# An antibody Fv against a Rubrivirga cold-shock domain

The surface covered by this antibody has two parts: a loop rich in histidines and charged residues, and neighbouring strands that expose valines and an isoleucine. The target is a cold-shock domain (CSD)-containing protein from Rubrivirga, possibly represented here by a single domain. All structures and outcomes described come from computational prediction, not measurement, and real binding may differ.

Target sequence: MIKGTITQFDARRGTGFVRHHRGDHGIPFSLRHAADHDLAHGDAVEFTVRGGKAGVAAHGVRRVRATS

Starting Fv: VH: EVQLQQSGPELVKPGASVKMSCKASGYTFTDYWMHWVKQKPGQGLEWIGYIEPKNGNTKYNEKFKGKATLTSDKSSSTAYMELSSLTSEDSAVYYCARLSLDNYWGQGTLVTVSA VL: DIVMTQSPATLSVTPGDRVSLSCRASQSVQQLLHWYRQKSHESPRLLIKYISFPDSGIPSRFSGSGSGSDFTLSINSVEPEDVGVYYCQNTEQLPWTFGSGTKLEIK

The predicted pose of the binder on its target:
Amino acid sequence: MIKGTITQFDARRGTGFVRHHRGDHGIPFSLRHAADHDLAHGDAVEFTVRGGKAGVAAHGVRRVRATS
Amino acid sequence: EVQLQQSGPELVKPGASVKMSCKASGYTFTDYWMHWVKQKPGQGLEWIGYIEPKNGNTKYNEKFKGKATLTSDKSSSTAYMELSSLTSEDSAVYYCARLSLDNYWGQGTLVTVSA
Amino acid sequence: DIVMTQSPATLSVTPGDRVSLSCRASQSVQQLLHWYRQKSHESPRLLIKYISFPDSGIPSRFSGSGSGSDFTLSINSVEPEDVGVYYCQNTEQLPWTFGSGTKLEIK
Repeated sequence: MIKGTITQFDARRGTGFVRHHRGDHGIPFSLRHAADHDLAHGDAVEFTVRGGKAGVAAHGVRRVRATS
Repeated sequence: EVQLQQSGPELVKPGASVKMSCKASGYTFTDYWMHWVKQKPGQGLEWIGYIEPKNGNTKYNEKFKGKATLTSDKSSSTAYMELSSLTSEDSAVYYCARLSLDNYWGQGTLVTVSA
Repeated sequence: DIVMTQSPATLSVTPGDRVSLSCRASQSVQQLLHWYRQKSHESPRLLIKYISFPDSGIPSRFSGSGSGSDFTLSINSVEPEDVGVYYCQNTEQLPWTFGSGTKLEIK
């Protein structure tokens, strides 16, 4: 699972972008393919990259649980 | 269309400094990081670092700290790289690049360090 | 630093050949592995991103595979325009690193 941060989230559309931890890379995601559905801007998440006709997208997006 | 137009070739002497430019057009300059990459003649690619034009923050490959300085000017949509204390090891083509989901590369700036 | 090792260094082929280019990372880069082609006197061109996803406009003869630390770029029928140097790139951690390159030549 790739680690990243939600940088944009449109709650009305159920879509957003996730940035890989050390890149400027905004990868689009949809709640349709997310593992968590209560996501927000600034959440630390993990995800995988999948392809489709619309290009690459983040799938299985879920909030990273706090660990010490 | 996205374009990254780099400044022309430089012929410089050892010990001098050089500052090159990379002018961006066709997109919102402050929305993307600008990366810089070195390629010595006939050799591979080395990542130098990036600058975030929105806030001026930089990240450098440790190999290039003290050698390269990255800056940008939001009002002209231009990124700059200055190389200091030039030696023959700095002779290379230097690319600016926007390396996001889509990649765009400048045409490169040739720097030749010669006595 | 993650070292990206490419093999072979040079590959001489005949148009129509199927070829495979190897890239190995010194530690896992997960899916954050990308392939570029650089033609003589040109800037690098992104071919494949995230192991296996072609960039826009890339011919279907190019494909990528692998996982973790061992990756392959395949060209299923080489064309003369494919001459150039191919680089893999790590973006999993800083510094971002490129492989040493595989030069593809036509016999």

Binder residues are marked HC (heavy chain) or LC (light chain) and numbered sequentially along each chain. Residues without a chain mark belong to the target. At the outset, HC W33 lies against the loop at R22, G23 and D24, while LC Y50 and LC F53 cover the strands around V49. Each variant is built on the best design so far, and its changes are carried forward only if it improves on that design.

## The histidine-rich loop and its neighbouring strands

The starting binder receives the changes LC L32N/E92D/Q93E/W96Y. The predicted outcome for binding is an improvement. LC N32 trades the leucine's packing on I2 and H20 for a hydrogen bond to H20, and LC Y96 bonds to the backbone of R22, which the tryptophan only grazed. LC D92 and LC E93 make slight contact with the loop. HC L101 gains V56, while HC S100 loses its bond to D24 and LC L94 its packing on R22. The new bonds plausibly suit this polar loop, although no single change can be credited. All four are kept.

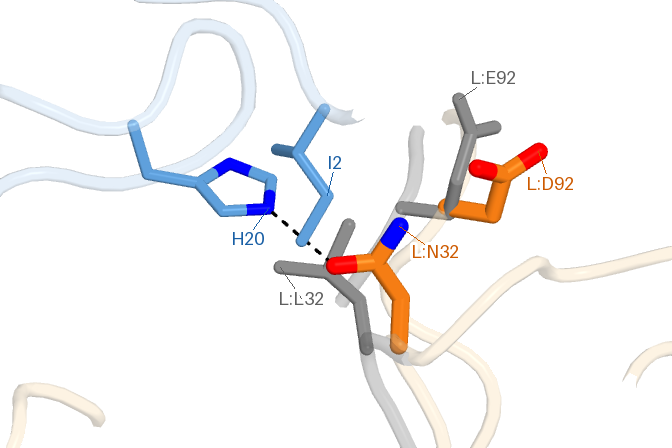
LC L32N/E92D near target I2 and H20, with old side chains in gray, new ones in orange and target residues in blue. Here and below, any dashes link polar atoms that lie close in one sampled model; the text follows the consensus of the predictions, so the two can differ.

With HC S100N and LC Q31L/F53Y/T91Q in place, the binder is expected to bind far worse. The model finds no reliable pose, so only the earlier contacts can guide interpretation. LC Q31 hydrogen-bonds to the backbone of V49, which a leucine side chain cannot do, and tyrosine adds a hydroxyl where LC F53 packs on V49, R50, G51 and V56.

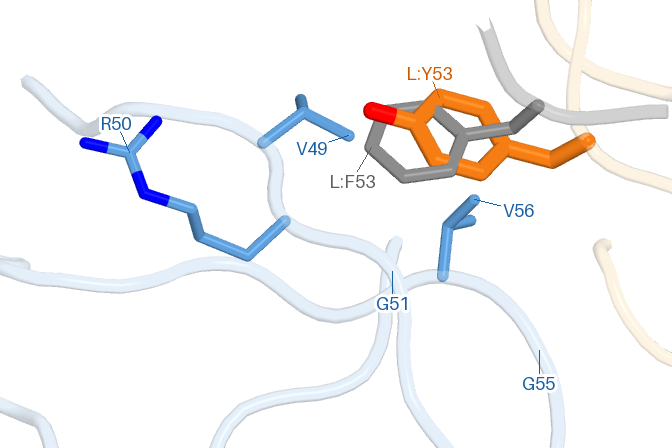
LC F53Y beside target V49, R50, G51 and V56.

The HC L99Q/L101R and LC Q30L/F53L variant is compared with the best design so far. Its predicted binding is much poorer, and its placement is uncertain. Arginine puts a charge where HC L101 packs on H25, I27 and V56, a largely nonpolar site. Leucine also removes the amide with which LC Q30 bonds to the backbone of M1.

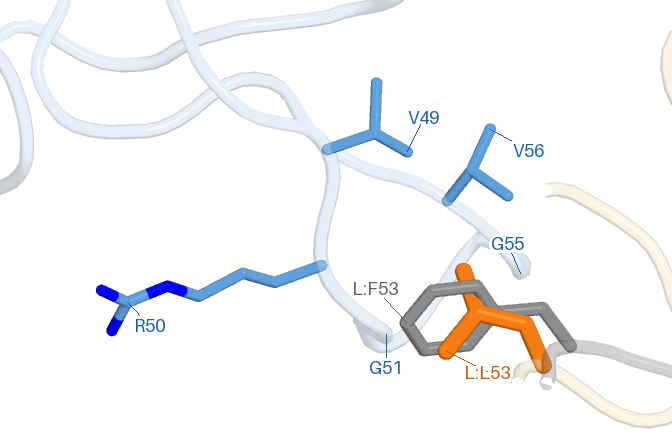
LC F53L against the target's V49–G51 strand and V56.

## The heavy-chain loops at D24 and H25

For HC L99F/L101K with LC E93G/L94F, the computation gives far weaker binding and no settled complex. HC 101 again acquires a positive charge, which may be costly beside I27 and V56. The other three positions only brush the loop beforehand, so their share is unclear.

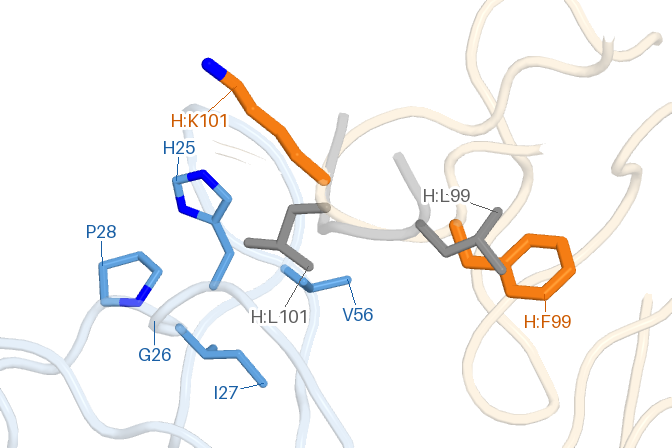
HC L99F/L101K near target H25, I27 and V56.

The binder is changed by HC Y32W/L99I and LC D92M/L94D. The predicted result is a steep decline, without a trustworthy pose. Of the replaced residues, only HC Y32 has substantial contact, packing on D24. A larger ring might crowd that spot, but the earlier contacts offer no firm explanation.

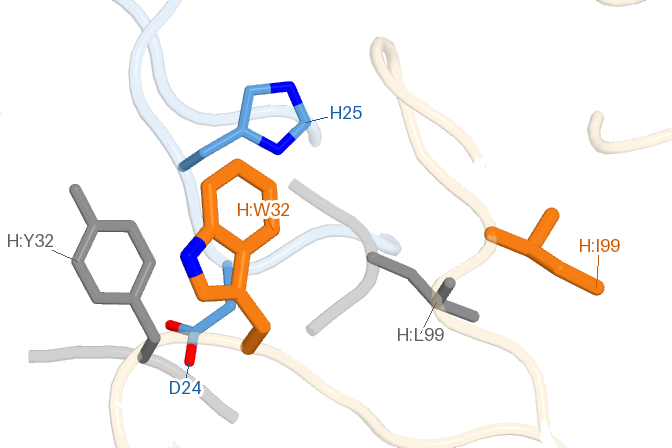
HC Y32W/L99I beside target D24 and H25.

Carrying LC F53L/T91A/D92N, the binder is predicted to bind worse. LC L53 still packs on R50, G51 and V56 but loses V49, and HC L101 loses I27. LC 91 and LC 92 remain marginal. New packing by HC S100 on H25, LC Q31 on I2 and LC L94 on R22 apparently does not compensate, though the contacts single out no cause.

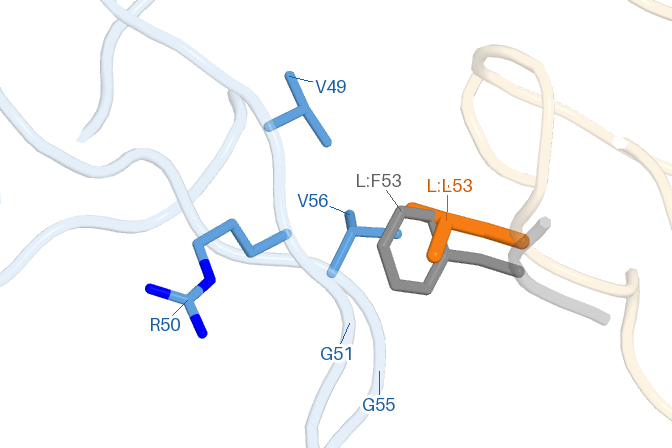
LC F53L with target V49, R50, G51 and V56.

Set against the best design so far, the HC L99T/S100D and LC L94T variant has much worse predicted binding. No dependable pose emerges. All three original residues touch the target only lightly, but aspartate at HC 100 would sit near D24, where like charges could repel.

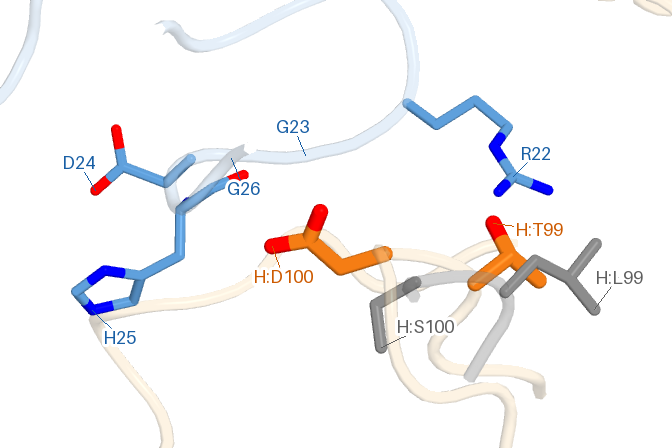
HC L99T/S100D facing the target loop from R22 to G26.

## Aromatic contacts across the site

Computed for HC Y32N/L101A with LC Y50R: far weaker binding, with no well-defined arrangement. In the best design so far, LC Y50 spans both parts of the site, packing on I2, H20 and V49 and hydrogen-bonding to H25. Arginine replaces that ring with a flexible, charged chain, while alanine removes most of the HC L101 side chain. Either could undermine the interface.

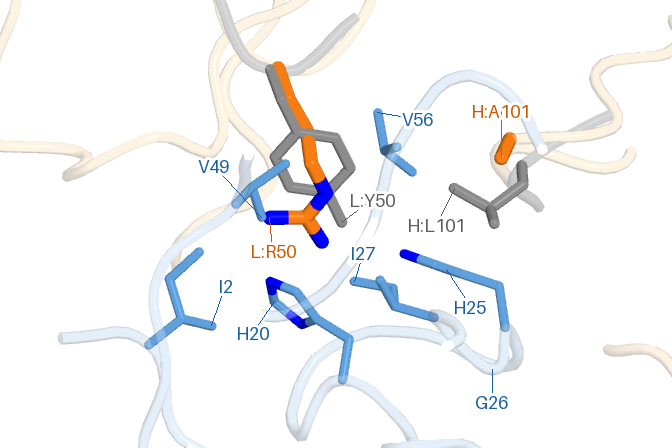
LC Y50R and HC L101A, overlaid on the earlier design's pose, near target H20, H25, I27, V49 and V56.

The changes HC W33Y/L101A and LC N32Y/E93Y are introduced. Predicted binding falls sharply, and the model cannot place the binder with confidence. HC W33 had covered R19 and R22 through D24, and LC N32 had bonded to H20. Altering both while shortening HC L101 may disturb too many supports at once.

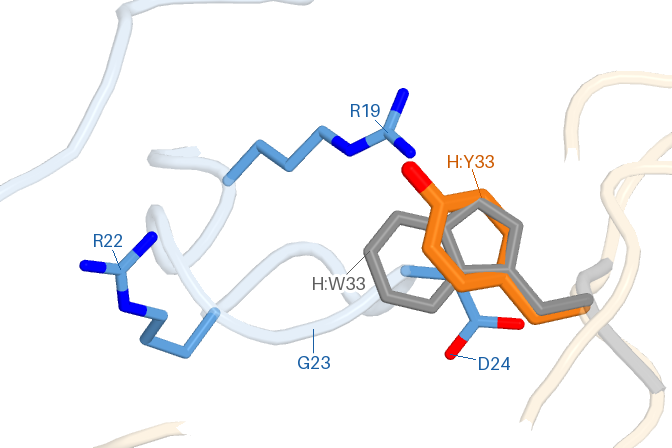
HC W33Y, overlaid on the earlier design's pose, beside target R19, R22, G23 and D24.

With HC Y32F/L101Y and LC F53Y/E93V, the binder is expected to hold the target far less well. Its pose is unresolved. HC L101 and LC F53 both pack on V56, so two larger, hydroxyl-bearing side chains could crowd the same patch.

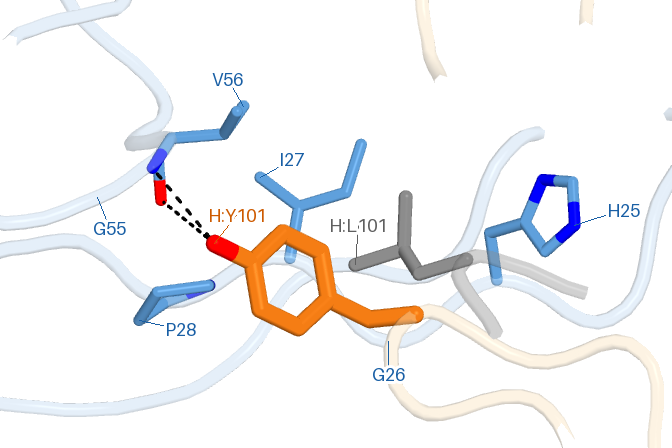
HC L101Y near target H25, I27, P28 and V56.

The LC F53D/D92S/Y96F variant, compared with the best design so far, is predicted to bind much more poorly and has no convincing pose. Aspartate puts a charge against the valines that LC F53 covers. Phenylalanine at LC 96 keeps the ring but lacks the hydroxyl that reaches the R22 backbone.

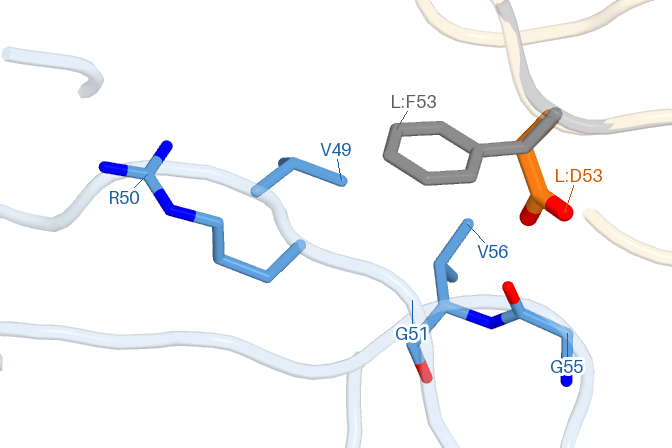
LC F53D, overlaid on the earlier design's pose, against target V49, R50, G51 and V56.

The computation for HC Y32D/L101A with LC Y50F/Y96H shows greatly weakened binding and an uncertain complex. LC F50 cannot make the tyrosine's hydrogen bond to H25, and the shorter LC H96 may fall short of R22. HC L101 is also trimmed, and HC 32 brings an acid toward D24.

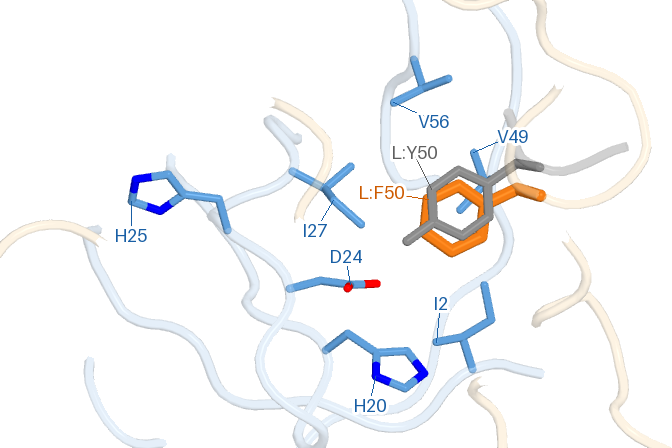
LC Y50F among target I2, H20, H25 and V49.

## The strand face and the R22 backbone

The binder takes the changes HC S100A and LC Y50R/F53Y/Y96T. The modelled outcome is a large decline, with no reliable pose. Both light-chain tyrosines that bond to the loop are gone, and threonine is probably too short to stand in for LC Y96.

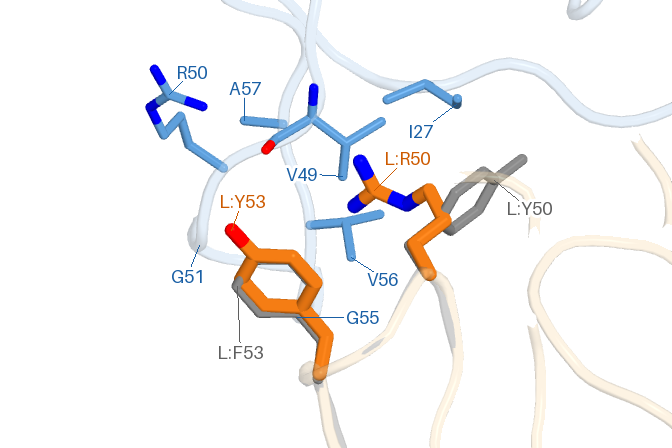
LC Y50R/F53Y, overlaid on the earlier design's pose, near target I27, V49, R50 and V56.

With LC Q30R/F53K/D92H/L94F in place, the binder is predicted to bind far worse, and its position is undetermined. Lysine brings a charge to the nonpolar contact at LC 53, close to R50. Arginine at LC 30 may also be a poor partner for M1, at the target's positively charged amino terminus.

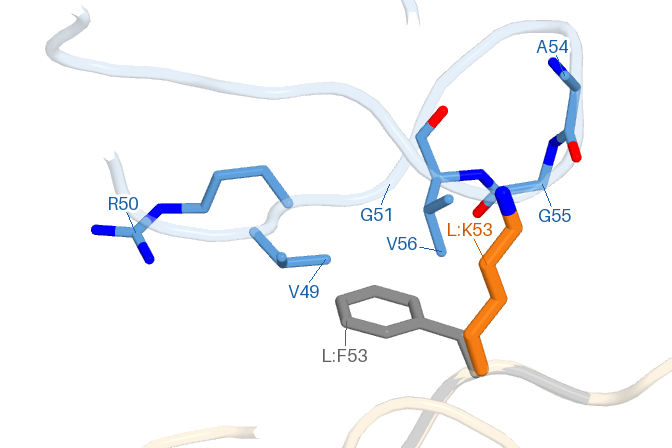
LC F53K, overlaid on the earlier design's pose, beside target V49, R50, G51 and V56.

The HC Y32R/L99E and LC F53N/Y96K variant is weighed against the best design so far. Its predicted binding is far worse, without a stable placement. Asparagine offers little nonpolar surface to V49 and V56, while lysine replaces the tyrosine bonded to R22 with a charge that the arginine could repel.

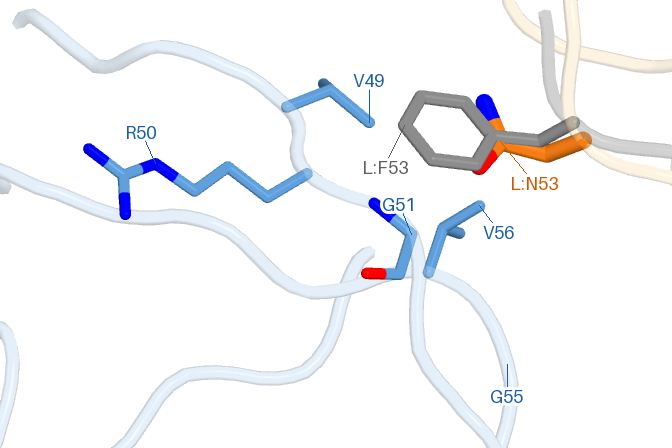
LC F53N facing target V49, R50, G51 and V56.

Computed for HC Y32H with LC Q30E/F53I/L94H: tighter binding. LC H94 packs on R22 and hydrogen-bonds to its backbone, where leucine made only glancing contact. LC E30 preserves the bond to M1, and LC I53 packs on R50, G51 and V56 but not V49. HC H32 has no lasting target contact.

Elsewhere, HC H35 gains a hydrogen bond to D24, HC S100 packs on H25 and LC Q31 packs on I2. HC W33 loses its packing on R22 and its backbone bond to D24, and HC L101 loses I27. Since LC L53 showed the same contacts as LC I53 in a less favoured variant, the new bonds to the loop seem the likelier source of the gain. All four changes are carried forward.

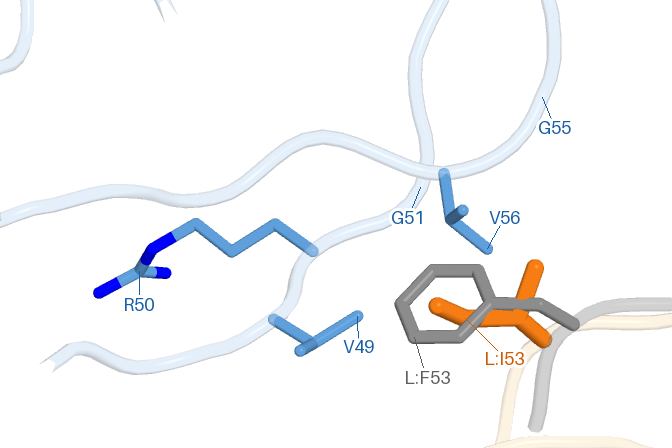
LC F53I beside target V49, R50, G51 and V56.

## The contacts around H25 and V56

The changes HC L99I/S100P and LC K49T/I53V are made. The predicted outcome is a large decline. LC T49, in the framework, scarcely reaches V56, on which the lysine packed, and LC V53 loses R50. HC P100 still packs on H25, and HC I99 only grazes D24. HC W33 and LC E93 gain packing on R22, but the hydrogen bonds from HC H35 to D24 and LC H94 to R22 disappear. Shorter side chains and a rigid proline may together shift the fit.

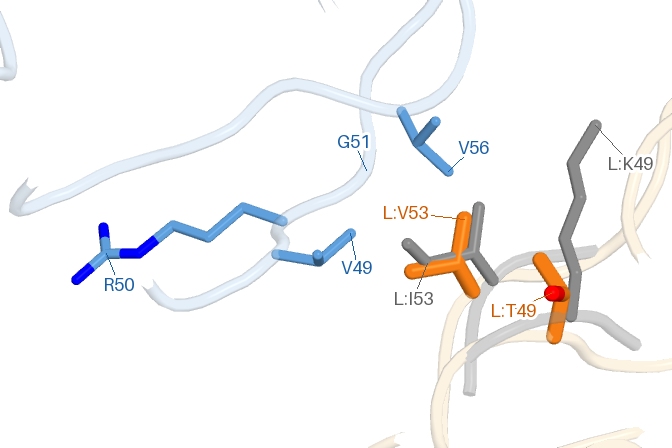
LC K49T/I53V near target V49, R50, G51 and V56.

With HC D31S/W33F/S100G in place, the binder is expected to bind better. HC F33 keeps D24 but gives up G23, and HC G100 only brushes D24 and H25, having lost the serine's packing on H25. HC 31 has no steady contact before or after. LC Y50 gains V56, while it and LC Q31 both lose I2. These contacts do not explain the gain, though smaller side chains might let the loop settle more comfortably. The three changes are kept.

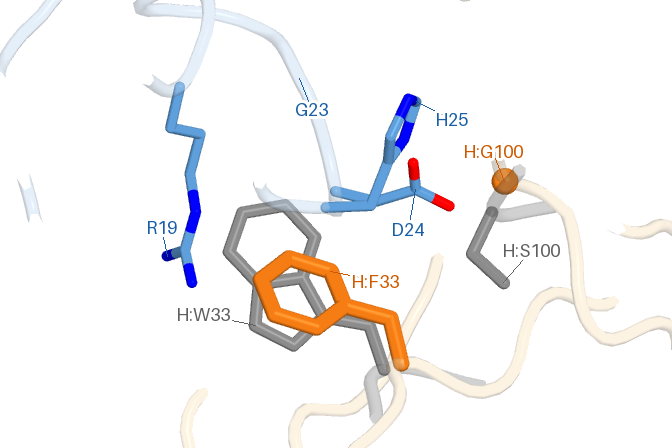
HC W33F/S100G beside target G23, D24 and H25.

## The interface as a whole

The best design overall combines HC D31S/Y32H/W33F/S100G with LC Q30E/L32N/F53I/E92D/Q93E/L94H/W96Y. It is predicted to bind far better than the starting Fv, with a confidently modelled interface.

Final Fv: VH: EVQLQQSGPELVKPGASVKMSCKASGYTFTSHFMHWVKQKPGQGLEWIGYIEPKNGNTKYNEKFKGKATLTSDKSSSTAYMELSSLTSEDSAVYYCARLGLDNYWGQGTLVTVSA VL: DIVMTQSPATLSVTPGDRVSLSCRASQSVEQNLHWYRQKSHESPRLLIKYISIPDSGIPSRFSGSGSGSDFTLSINSVEPEDVGVYYCQNTDEHPYTFGSGTKLEIK

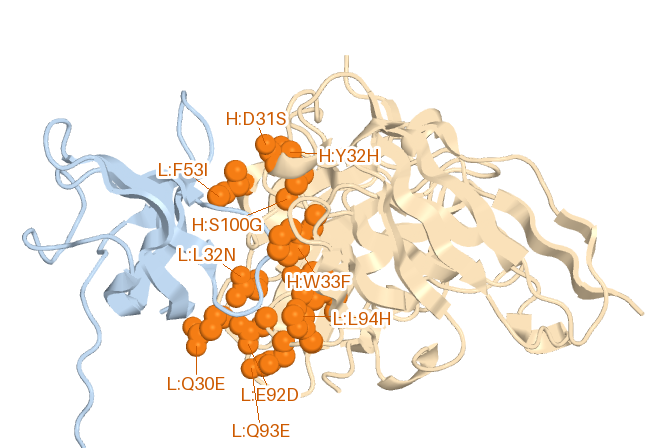
The final complex, with the target in pale blue, the binder in pale orange and side chains that differ from the start as orange spheres.

Along the loop, the predictions favour polar partners. LC H94 and LC Y96 hydrogen-bond to the R22 backbone, LC E93 forms a salt bridge with its side chain, and LC D92 bonds to H20. HC H35 bonds to D24, with HC F33 packed alongside and a small glycine nearby at HC 100. LC Y50 links the two parts of the site, offering its hydroxyl to H25 and its ring to V49 and V56.

On the strands, the predictions favour nonpolar packing around V56, supplied by HC L101, LC I53 and the long side chain of LC K49. At the edge, LC Q31 and LC E30 provide polar groups for the backbones of V49 and M1.

The predictions disfavour charged or polar replacements at LC 53, and every variant that replaces HC L101, LC Y50 or LC Y96 fares far worse. So does every variant altering HC L99, despite its slight contact. Because changes always come in groups, these are patterns and not isolated effects. They point to preserving the nonpolar cover over V56 while placing hydrogen-bonding side chains along the loop from H20 to H25.